Client: The target is a bacterial phospholipase C/D domain-containing protein.

Target sequence: MTMAGTMIHLVIAVRIAENIKKNGYKIRLADGSNIHFDKNMFIAGNICPDGIMERKNYERNMKLHTHFRDGIPDGDFGKNGTIKLFEKRMADFWREHCEDERVASGLYLGYITHMMTDKRFILYERPKYFQNISKIGLTERDRETFVYFNKDTDLVDFKLVKEMPELSEAEKILRETRDYYIKNMITKEELDKSRRWIIKYFFEEKHIEENSKFLDYNSILKFCGDTVNYILDRLKNESYLDA

Starting nanobody: EVQLVESGGGVVQPGGSLRLSCAASGFTSDFWIMYWYRQAAGIERELIASIYFPGITAYVKSVKGRFTISRDNSENTMYLQMNSLRAEDTGLYYCAKDELPDVRDPDAIRHSKKYWGQGTLVTVSS

The two are predicted to dock like this:
């Protein structure tokens, strides 16, 4: 699955959260009630969907499930009503809200924000990547295409960590925000392990400074800005926020 | 079954040259990214050069223009040509190769496996 990297998600999430707090928006539930927006739980929610990778005997179909993509691989996304199905699953997830106070704290809003970012990445950045790598004769049929994508995703993320102040804020929030789960999907233990792995891999380990080759860094910076605006408009216009 | 073996290290004077080799076995060679790392005494390993198929290369600033990474796919071997060697190039040189369980699942980075050689010693001294 050619999806947005973890640091891309966190840059976008921090920017959205700061806008929500600055404007005093509240989370609007399906019954019309408004609840408090908790920035820290919102940021935590943005790393939850990938936390399934910490499950014993993890398989790729489990990640499709946590991303509302059962039966929808990346190559099929946008064809034959797949976007409608993805959107319905996301709306159903929101309406079925948690039975605990974490919905009031923003955890599930963060979860669906991750989905909106990945949707935009698949539709707008993934085609650019395939166009760039086609210049050396590689296509989505070639295994090397995905080897290069994996490497370039890490290189972009490592550069974002060095350059984006939002990621210093995200690191602080990840270290302080614990003890959450996604009911019936991802356990507290899996999310804790995933959180600790993200902190170790992206913020504590040293990585070589090398530019990405086919996933363009400046295109990703523009993508982040455009995606923040898209998601904020969507959250306001589709009644996730009392704006 | 998967193995990387470096050779070609030795003692050389400043300004001299060495050619390191990395013989790979048990891999599908044509689409995996390969690397050279070095480790000076008391320092963490550092990446110094990488090669992507089909021969797209990258170097850290300290070796760019002096070192050349290359591959010979017919012999499944990677090379590092080191010219204009300096005392600070002294260290243990490792080749490495990434392998993912499923390259079509890029998010499986947590389960990626990097294979390492045992290293070959390069000493640059007068």
């Amino acid at each position: 699955m050619t999806m947005a990297g973890t640091m891309i998600h966190l840059v976008i999430a921090v920017r959205i959260a700061e806008n929500i707090k600055k404007n005093g928006y509240k989370i609007r539930l399906a019954d019309g009630s408004n609840i408090h927006f908790d920035k820290n739980m919102f940021i935590a929610g943005n790393i939850c969907p990938d936390g399934i990778m910490e499950r014993k005997n993890y398989e790729r179909n489990m990640k499709l499930h946590t991303h509302f993509r059962d039966g929808i691989p990346d190559g099929d996304f946008g064809k034959n009503g797949t976007i409608k199905l993805f959107e319905k699953r996301m709306a159903d997830f929101w309406r079925e809200h948690c039975e605990d106070e974490r919905v009031a704290s923003g955890l599930y809003l963060g979860y669906i924000t991750h989905m909106m970012t990945d949707k935009r990445f698949i539709l707008y950045e993934r085609p650019k990547y395939f166009q760039n790598i086609s210049k050396i004769g590689l296509t989505e049929r070639d295994r090397e295409t995905f080897v290069y994508f994996n490497k370039d995703t890490d290189l972009v993320d490592f550069k974002l960590v060095k350059e984006m102040p939002e990621l210093s804020e995200a690191e602080k929030i990840l270290r302080e925000t614990r003890d959450y789960y996604i009911k019936n999907m991802i356990t507290k233990e899996e999310l804790d392990k995933s959180r600790r792995w993200i902190i170790k891999y992206f913020f504590e380990e040293k990585h070589i400074e090398e530019n990405s080759k086919f996933l363009d860094y400046n295109s990703i910076l523009k993508f982040c800005g455009d995606t923040v605006n898209y998601i904020l408009d969507r959250l306001k216009n589709e009644s996730y926020l009392d704006a | 079954e998967v193995q990387l073996v470096e050779s070609g290290g030795g003692v050389v004077q400043p300004g001299g040259s060495l050619r390191l080799s990395c013989a790979a076995s048990g891999f599908t060679s044509d689409f995996w990214i390969m690397y050279w790392y070095r480790q000076a005494a008391g320092i963490e390993r550092e990446l110094i050069a990488s090669i992507y198929f089909p021969g797209i290369t990258a170097y850290v600033k300290s070796v760019k223009g002096r070192f050349t990474i290359s591959r010979d796919n017919s012999e499944n071997t990677m090379y590092l040509q080191m010219n204009s060697l300096r005392a600070e190039d002294t260290g243990l040189y490792y080749c490495a190769k990434d392998e993912l369980p499923d390259v079509r699942d890029p998010d499986a980075i947590r389960h990626s496996k990097k294979y390492w050689g045992q290293g070959t010693l390069v000493t640059v001294s007068s």

Consultant: All structures and outcomes here are computed predictions, untested by experiment.

Client: The first round is Y52F, numbering sequentially along each chain. The binder's Y52, in CDR2, rests against target K151. Is the variant predicted to bind better, worse or the same?

Consultant: Worse. No reliable pose emerges for it. Only the hydroxyl is removed, so that group seems to matter, though the contacts don't show why.

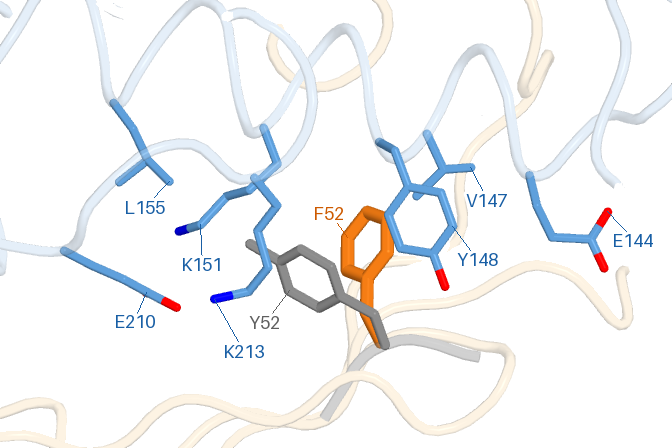
Y52F overlaid on the parent's pose, with the old side chain gray, the new one orange, and target residues, including V147 and K151, blue. These views use one predicted model apiece and draw its polar contacts as dashes; only those that persist from model to model count as bonds in the text.

Client: If Y52N replaced that same tyrosine beside target K151, would binding suffer?

Consultant: Yes, predicted binding suffers, and the pose is again uncertain. Asparagine is polar but probably too short to stand in for the ring.

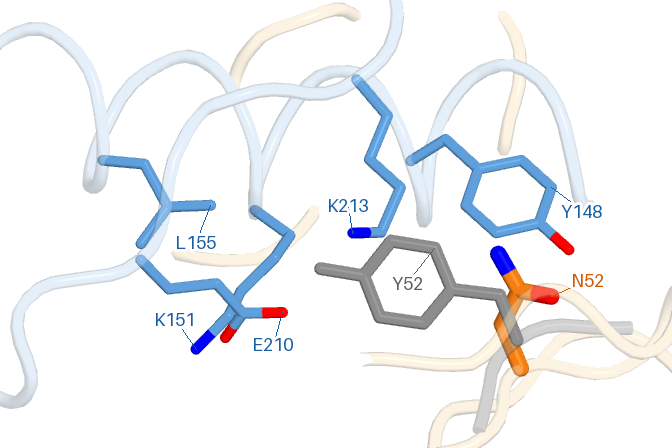
Y52N overlaid on the parent's pose, near target Y148 and K151.

Client: In CDR3, I109 lies against target W197. Is I109G a stronger binder?

Consultant: No, it's predicted to be weaker, with no dependable placement. Glycine removes a hydrophobic side chain and may also loosen the loop.

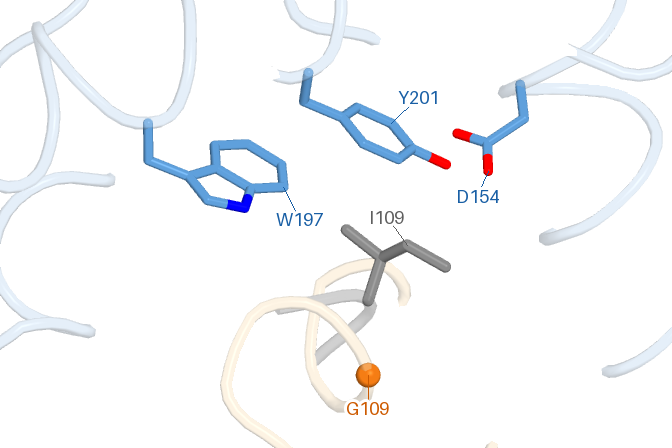
I109G with target D154, W197 and Y201.

Client: A58 in CDR2 only grazes target E210 and K213. If we make A58S, do we lose affinity?

Consultant: No, we gain a great deal in the prediction, and this becomes the parent for further edits. Serine hydrogen-bonds to target K151 and E210 and touches I208. Its small hydroxyl appears to suit this charged patch, outweighing the loss of a salt bridge between binder D102 and target R60.

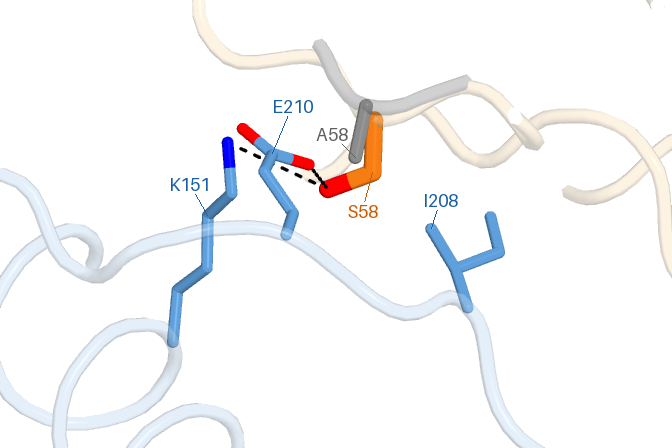
A58S with target K151, I208 and E210, the old binder overlaid on the new pose.

Client: Next come Y52M and D107V together. Y52 touches target V147 and K151. D107, in CDR3, touches target M53 and pairs with K63, but sits near the like-charged D50. Is that better, worse or the same as the parent?

Consultant: Worse, as modelled. Methionine keeps target V147 but loses K151, while valine meets M53 and Y58 without the salt bridge. Either edit could be responsible.

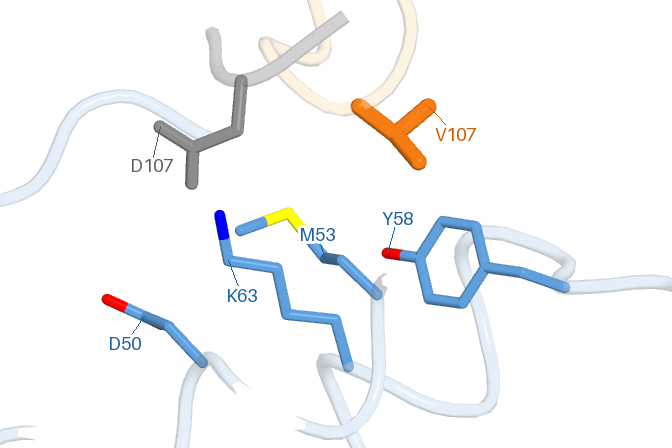
D107V with target D50, M53, Y58 and K63.

Client: R110 in CDR3 forms a salt bridge with target E54, hydrogen-bonds to S194 and leans on W197. If R110W were made, would binding suffer?

Consultant: Yes, it's expected to. Tryptophan only skims target N150, D154, W197 and Y201, and nearby binder residues lose contacts with target M53. A neutral ring apparently cannot replace arginine's polar links.

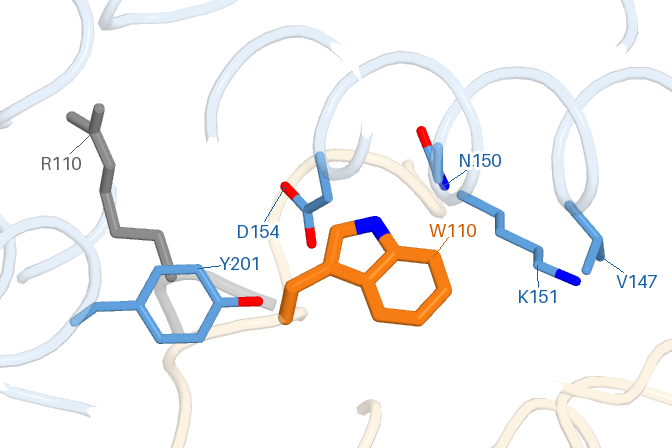
R110W with target N150, D154 and Y201, the old binder overlaid on the new pose.

Client: Now D107N with H111Q, both in CDR3. D107 still sits by target D50, M53 and K63, while H111 touches M53 and hydrogen-bonds to its backbone. Is this a stronger binder?

Consultant: Yes, stronger by prediction, and both edits carry forward. N107 just brushes target M53, Q111 lies against M53 and Y58, and binder D105 and P106 gain hydrogen bonds to target Y58 and K63, respectively. Relieving repulsion from target D50 may help, as may glutamine's flexible fit, but neither edit can be credited alone.

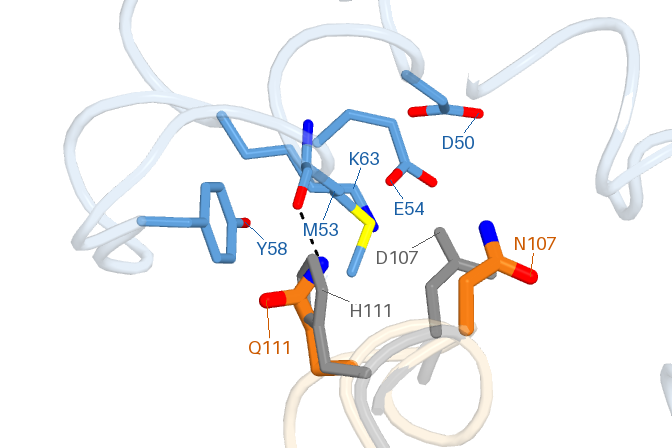
D107N and H111Q with target D50, M53, Y58 and K63.

Client: In this parent, Y52 contacts target V147 and K151. If we make Y52F here, do we lose affinity?

Consultant: Yes, computed affinity falls sharply. Phenylalanine keeps both contacts, so they don't explain it. Binder I56, I109 and R110 each lose an interaction, hinting that the hydroxyl helps seat the whole binder.

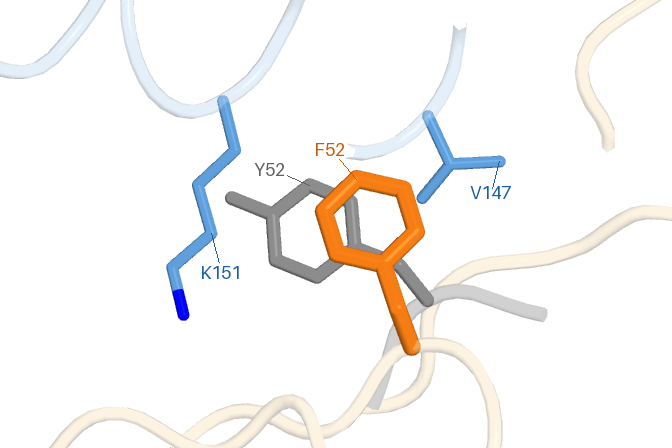
Y52F with target V147 and K151.

Client: What about R110L with Q111M? R110 engages target E54, S194, M53, W197 and the D50 backbone, and Q111 touches M53 and Y58. Is binding better, worse or the same?

Consultant: Far worse, in the prediction. Leucine retains only target W197, and methionine only M53. Hydrophobic contact probably cannot repay the lost salt bridge and hydrogen bonds, though each edit's share is unknown.

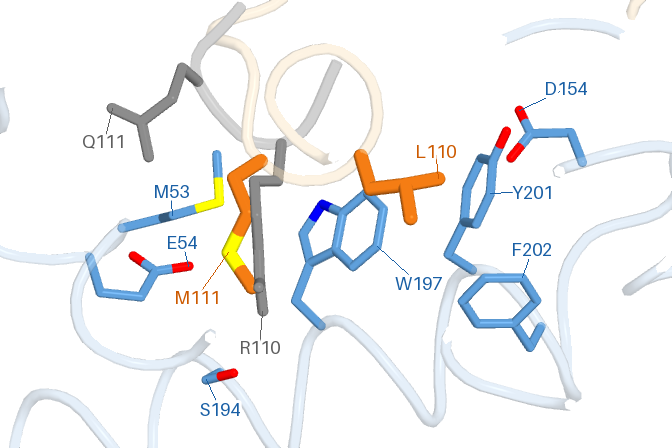
R110L and Q111M with target M53, E54, S194 and W197.

Client: P54 in CDR2 has no lasting contact with the target. Would binding suffer with P54L?

Consultant: No, predicted binding actually improves, making this the parent. Leucine reaches E144 and V147 on a target helix. Some contacts elsewhere come and go, but the likely benefit is covering the valine and the nonpolar stretch of the glutamate.

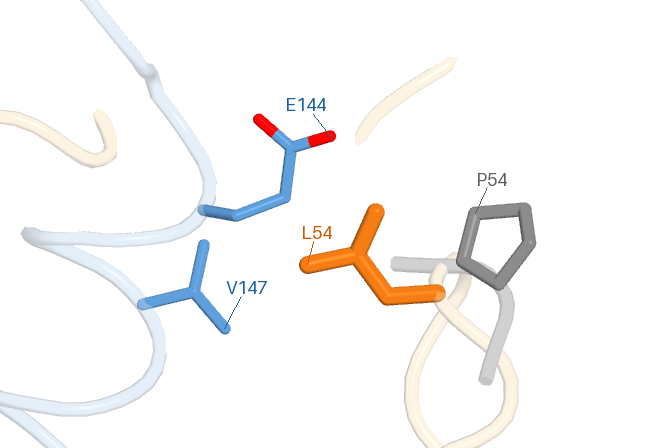
P54L with target E144 and V147.

Client: Is R110Y a stronger binder? Here the arginine bonds to target E54 and S194 and lies along M53 and W197.

Consultant: No, it's modelled as much weaker, without a trustworthy pose. Tyrosine can hydrogen-bond, but like tryptophan and leucine it lacks the positive charge that target E54 seems to call for.

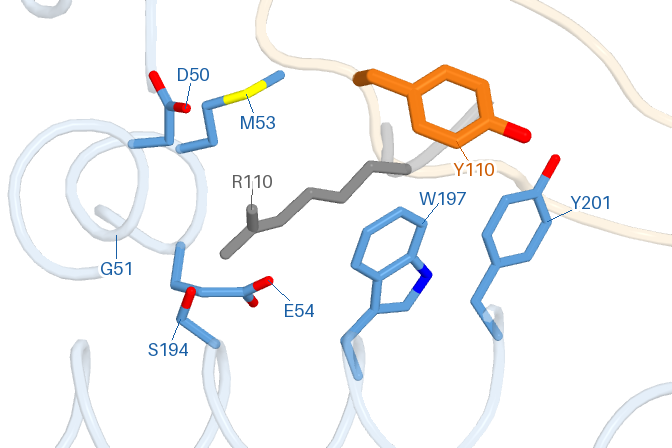
R110Y overlaid on the parent's pose, near target M53, E54, S194 and W197.

Client: S50 and Y59 in CDR2 both make only glancing contact with target I208. If we make S50Y and Y59N, do we lose affinity?

Consultant: Yes, predicted affinity falls. Y50 hydrogen-bonds to target K151 and E210 and presses on I208, while N59 stays peripheral. However, binder S58 loses its hold on K151 and I208. The tyrosine may be competing for the serine's partners, though Y59N could also cost something.

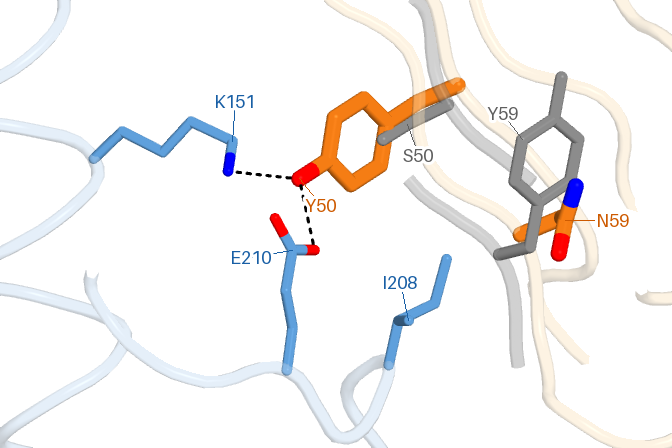
S50Y and Y59N with target K151, I208 and E210.

Client: The binder's S58 hydrogen-bonds to target K151 and E210 and touches I208. Is S58Y better, worse or the same as the parent?

Consultant: Much worse, as computed. The ring contacts all three and target K213, but both hydrogen bonds vanish, and a new salt bridge from binder K64 to target E210 doesn't compensate. Tyrosine presumably carries its hydroxyl too far out.

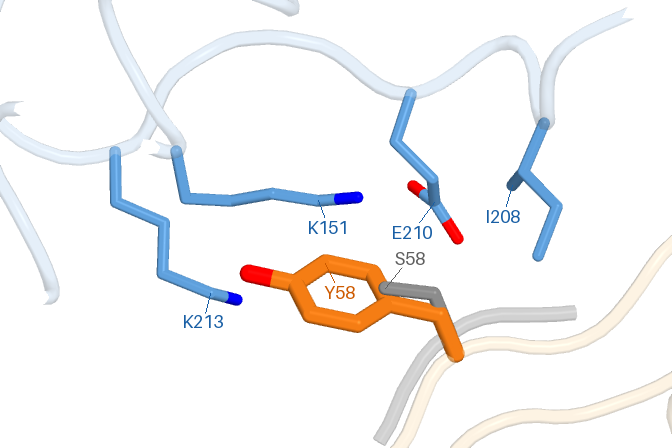
S58Y with target K151, I208, E210 and K213.

Client: Q111 now hydrogen-bonds to the backbone of target M53 and nestles against M53 and Y58. If Q111G were made, would binding suffer?

Consultant: Yes, predicted binding suffers badly. Glycine makes no consistent contact, and despite gains elsewhere, binder D102, V103 and D105 lose packing. The glutamine likely helps hold CDR3 in place.

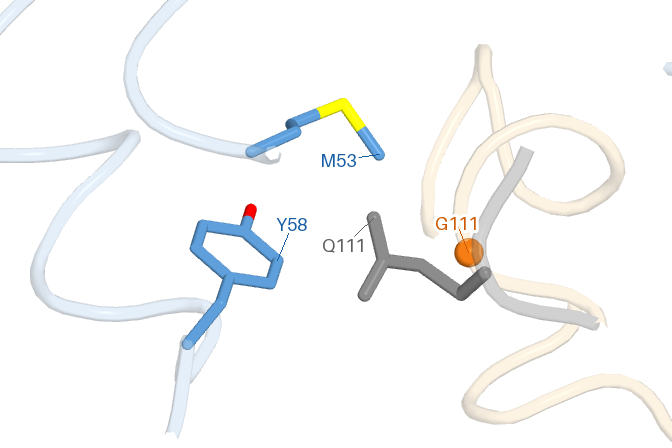
Q111G with target M53 and Y58.

Client: D105 in CDR3 forms a salt bridge with target K63, touches R60, and hydrogen-bonds to Y58 and, through its own backbone, N150. Is D105K a stronger binder?

Consultant: No, it's expected to be far weaker. Lysine keeps none of these contacts, and binder D102 loses its bridge to target R60. The reversed charge is probably repelled by R60 and K63.

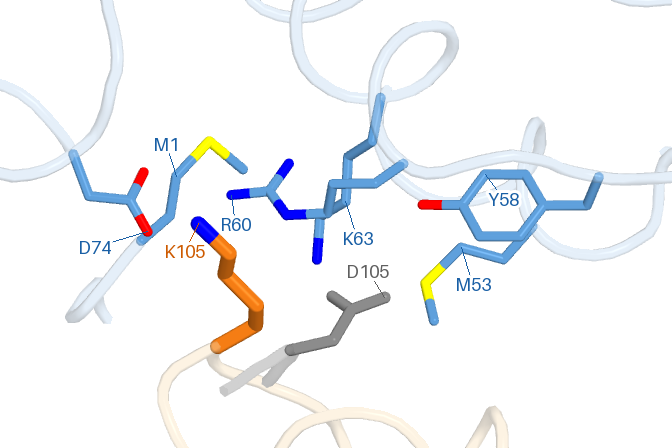
D105K with target Y58, R60 and K63.

Client: The binder's L54 covers target E144 and V147. If we make L54G, do we lose affinity?

Consultant: Yes, modelled affinity drops steeply. Glycine reaches neither residue, and CDR3 loses contacts with target R60 and Y58. Since proline also made no stable contact, leucine's reach appears to be what counts.

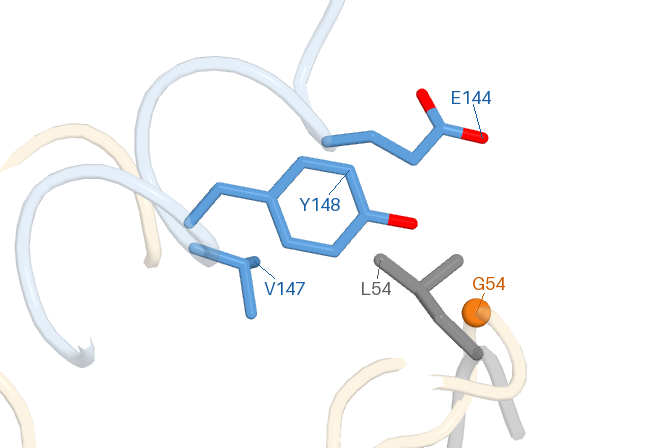
L54G with target E144, V147 and Y148.

Client: Which design comes out best overall?

Consultant: The one carrying P54L, A58S, D107N and H111Q. It ranks far above the start, and its interface is predicted with confidence.

Final sequence: EVQLVESGGGVVQPGGSLRLSCAASGFTSDFWIMYWYRQAAGIERELIASIYFLGITSYVKSVKGRFTISRDNSENTMYLQMNSLRAEDTGLYYCAKDELPDVRDPNAIRQSKKYWGQGTLVTVSS

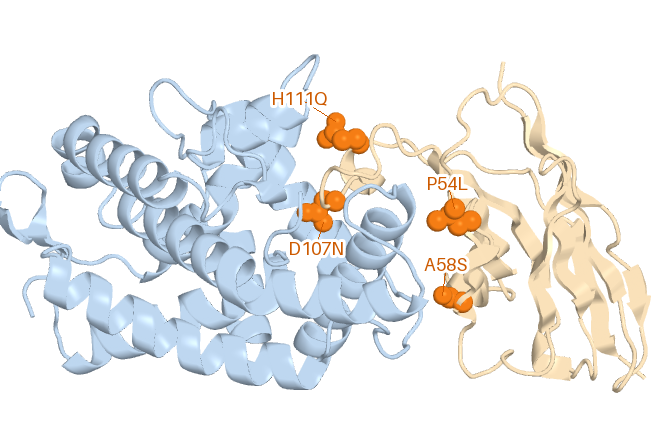
The whole final complex, with the target pale blue, the binder pale orange, and side chains that differ from the start as orange spheres.

Client: So what does this target want from a binder?

Consultant: In CDR2, the predictions favor tyrosine at 52, hydroxyl included, against target V147 and K151. They favor hydrophobic leucine at 54 over target E144 and V147, and a small, polar serine at 58 between target K151 and E210.

In CDR3, they favor matched charges, with aspartate at 105 facing target R60 and K63, and arginine at 110 reaching target E54 and S194. Isoleucine does better than glycine at 109, and the neutral amides N107 and Q111 are favored as a pair beside target M53.

They argue against glycine at 54, 109 or 111, a positive charge at 105, uncharged replacements at 110, and bulky rings at or beside 58. Touching more of the target is no predicted advantage when it displaces well-placed hydrogen bonds.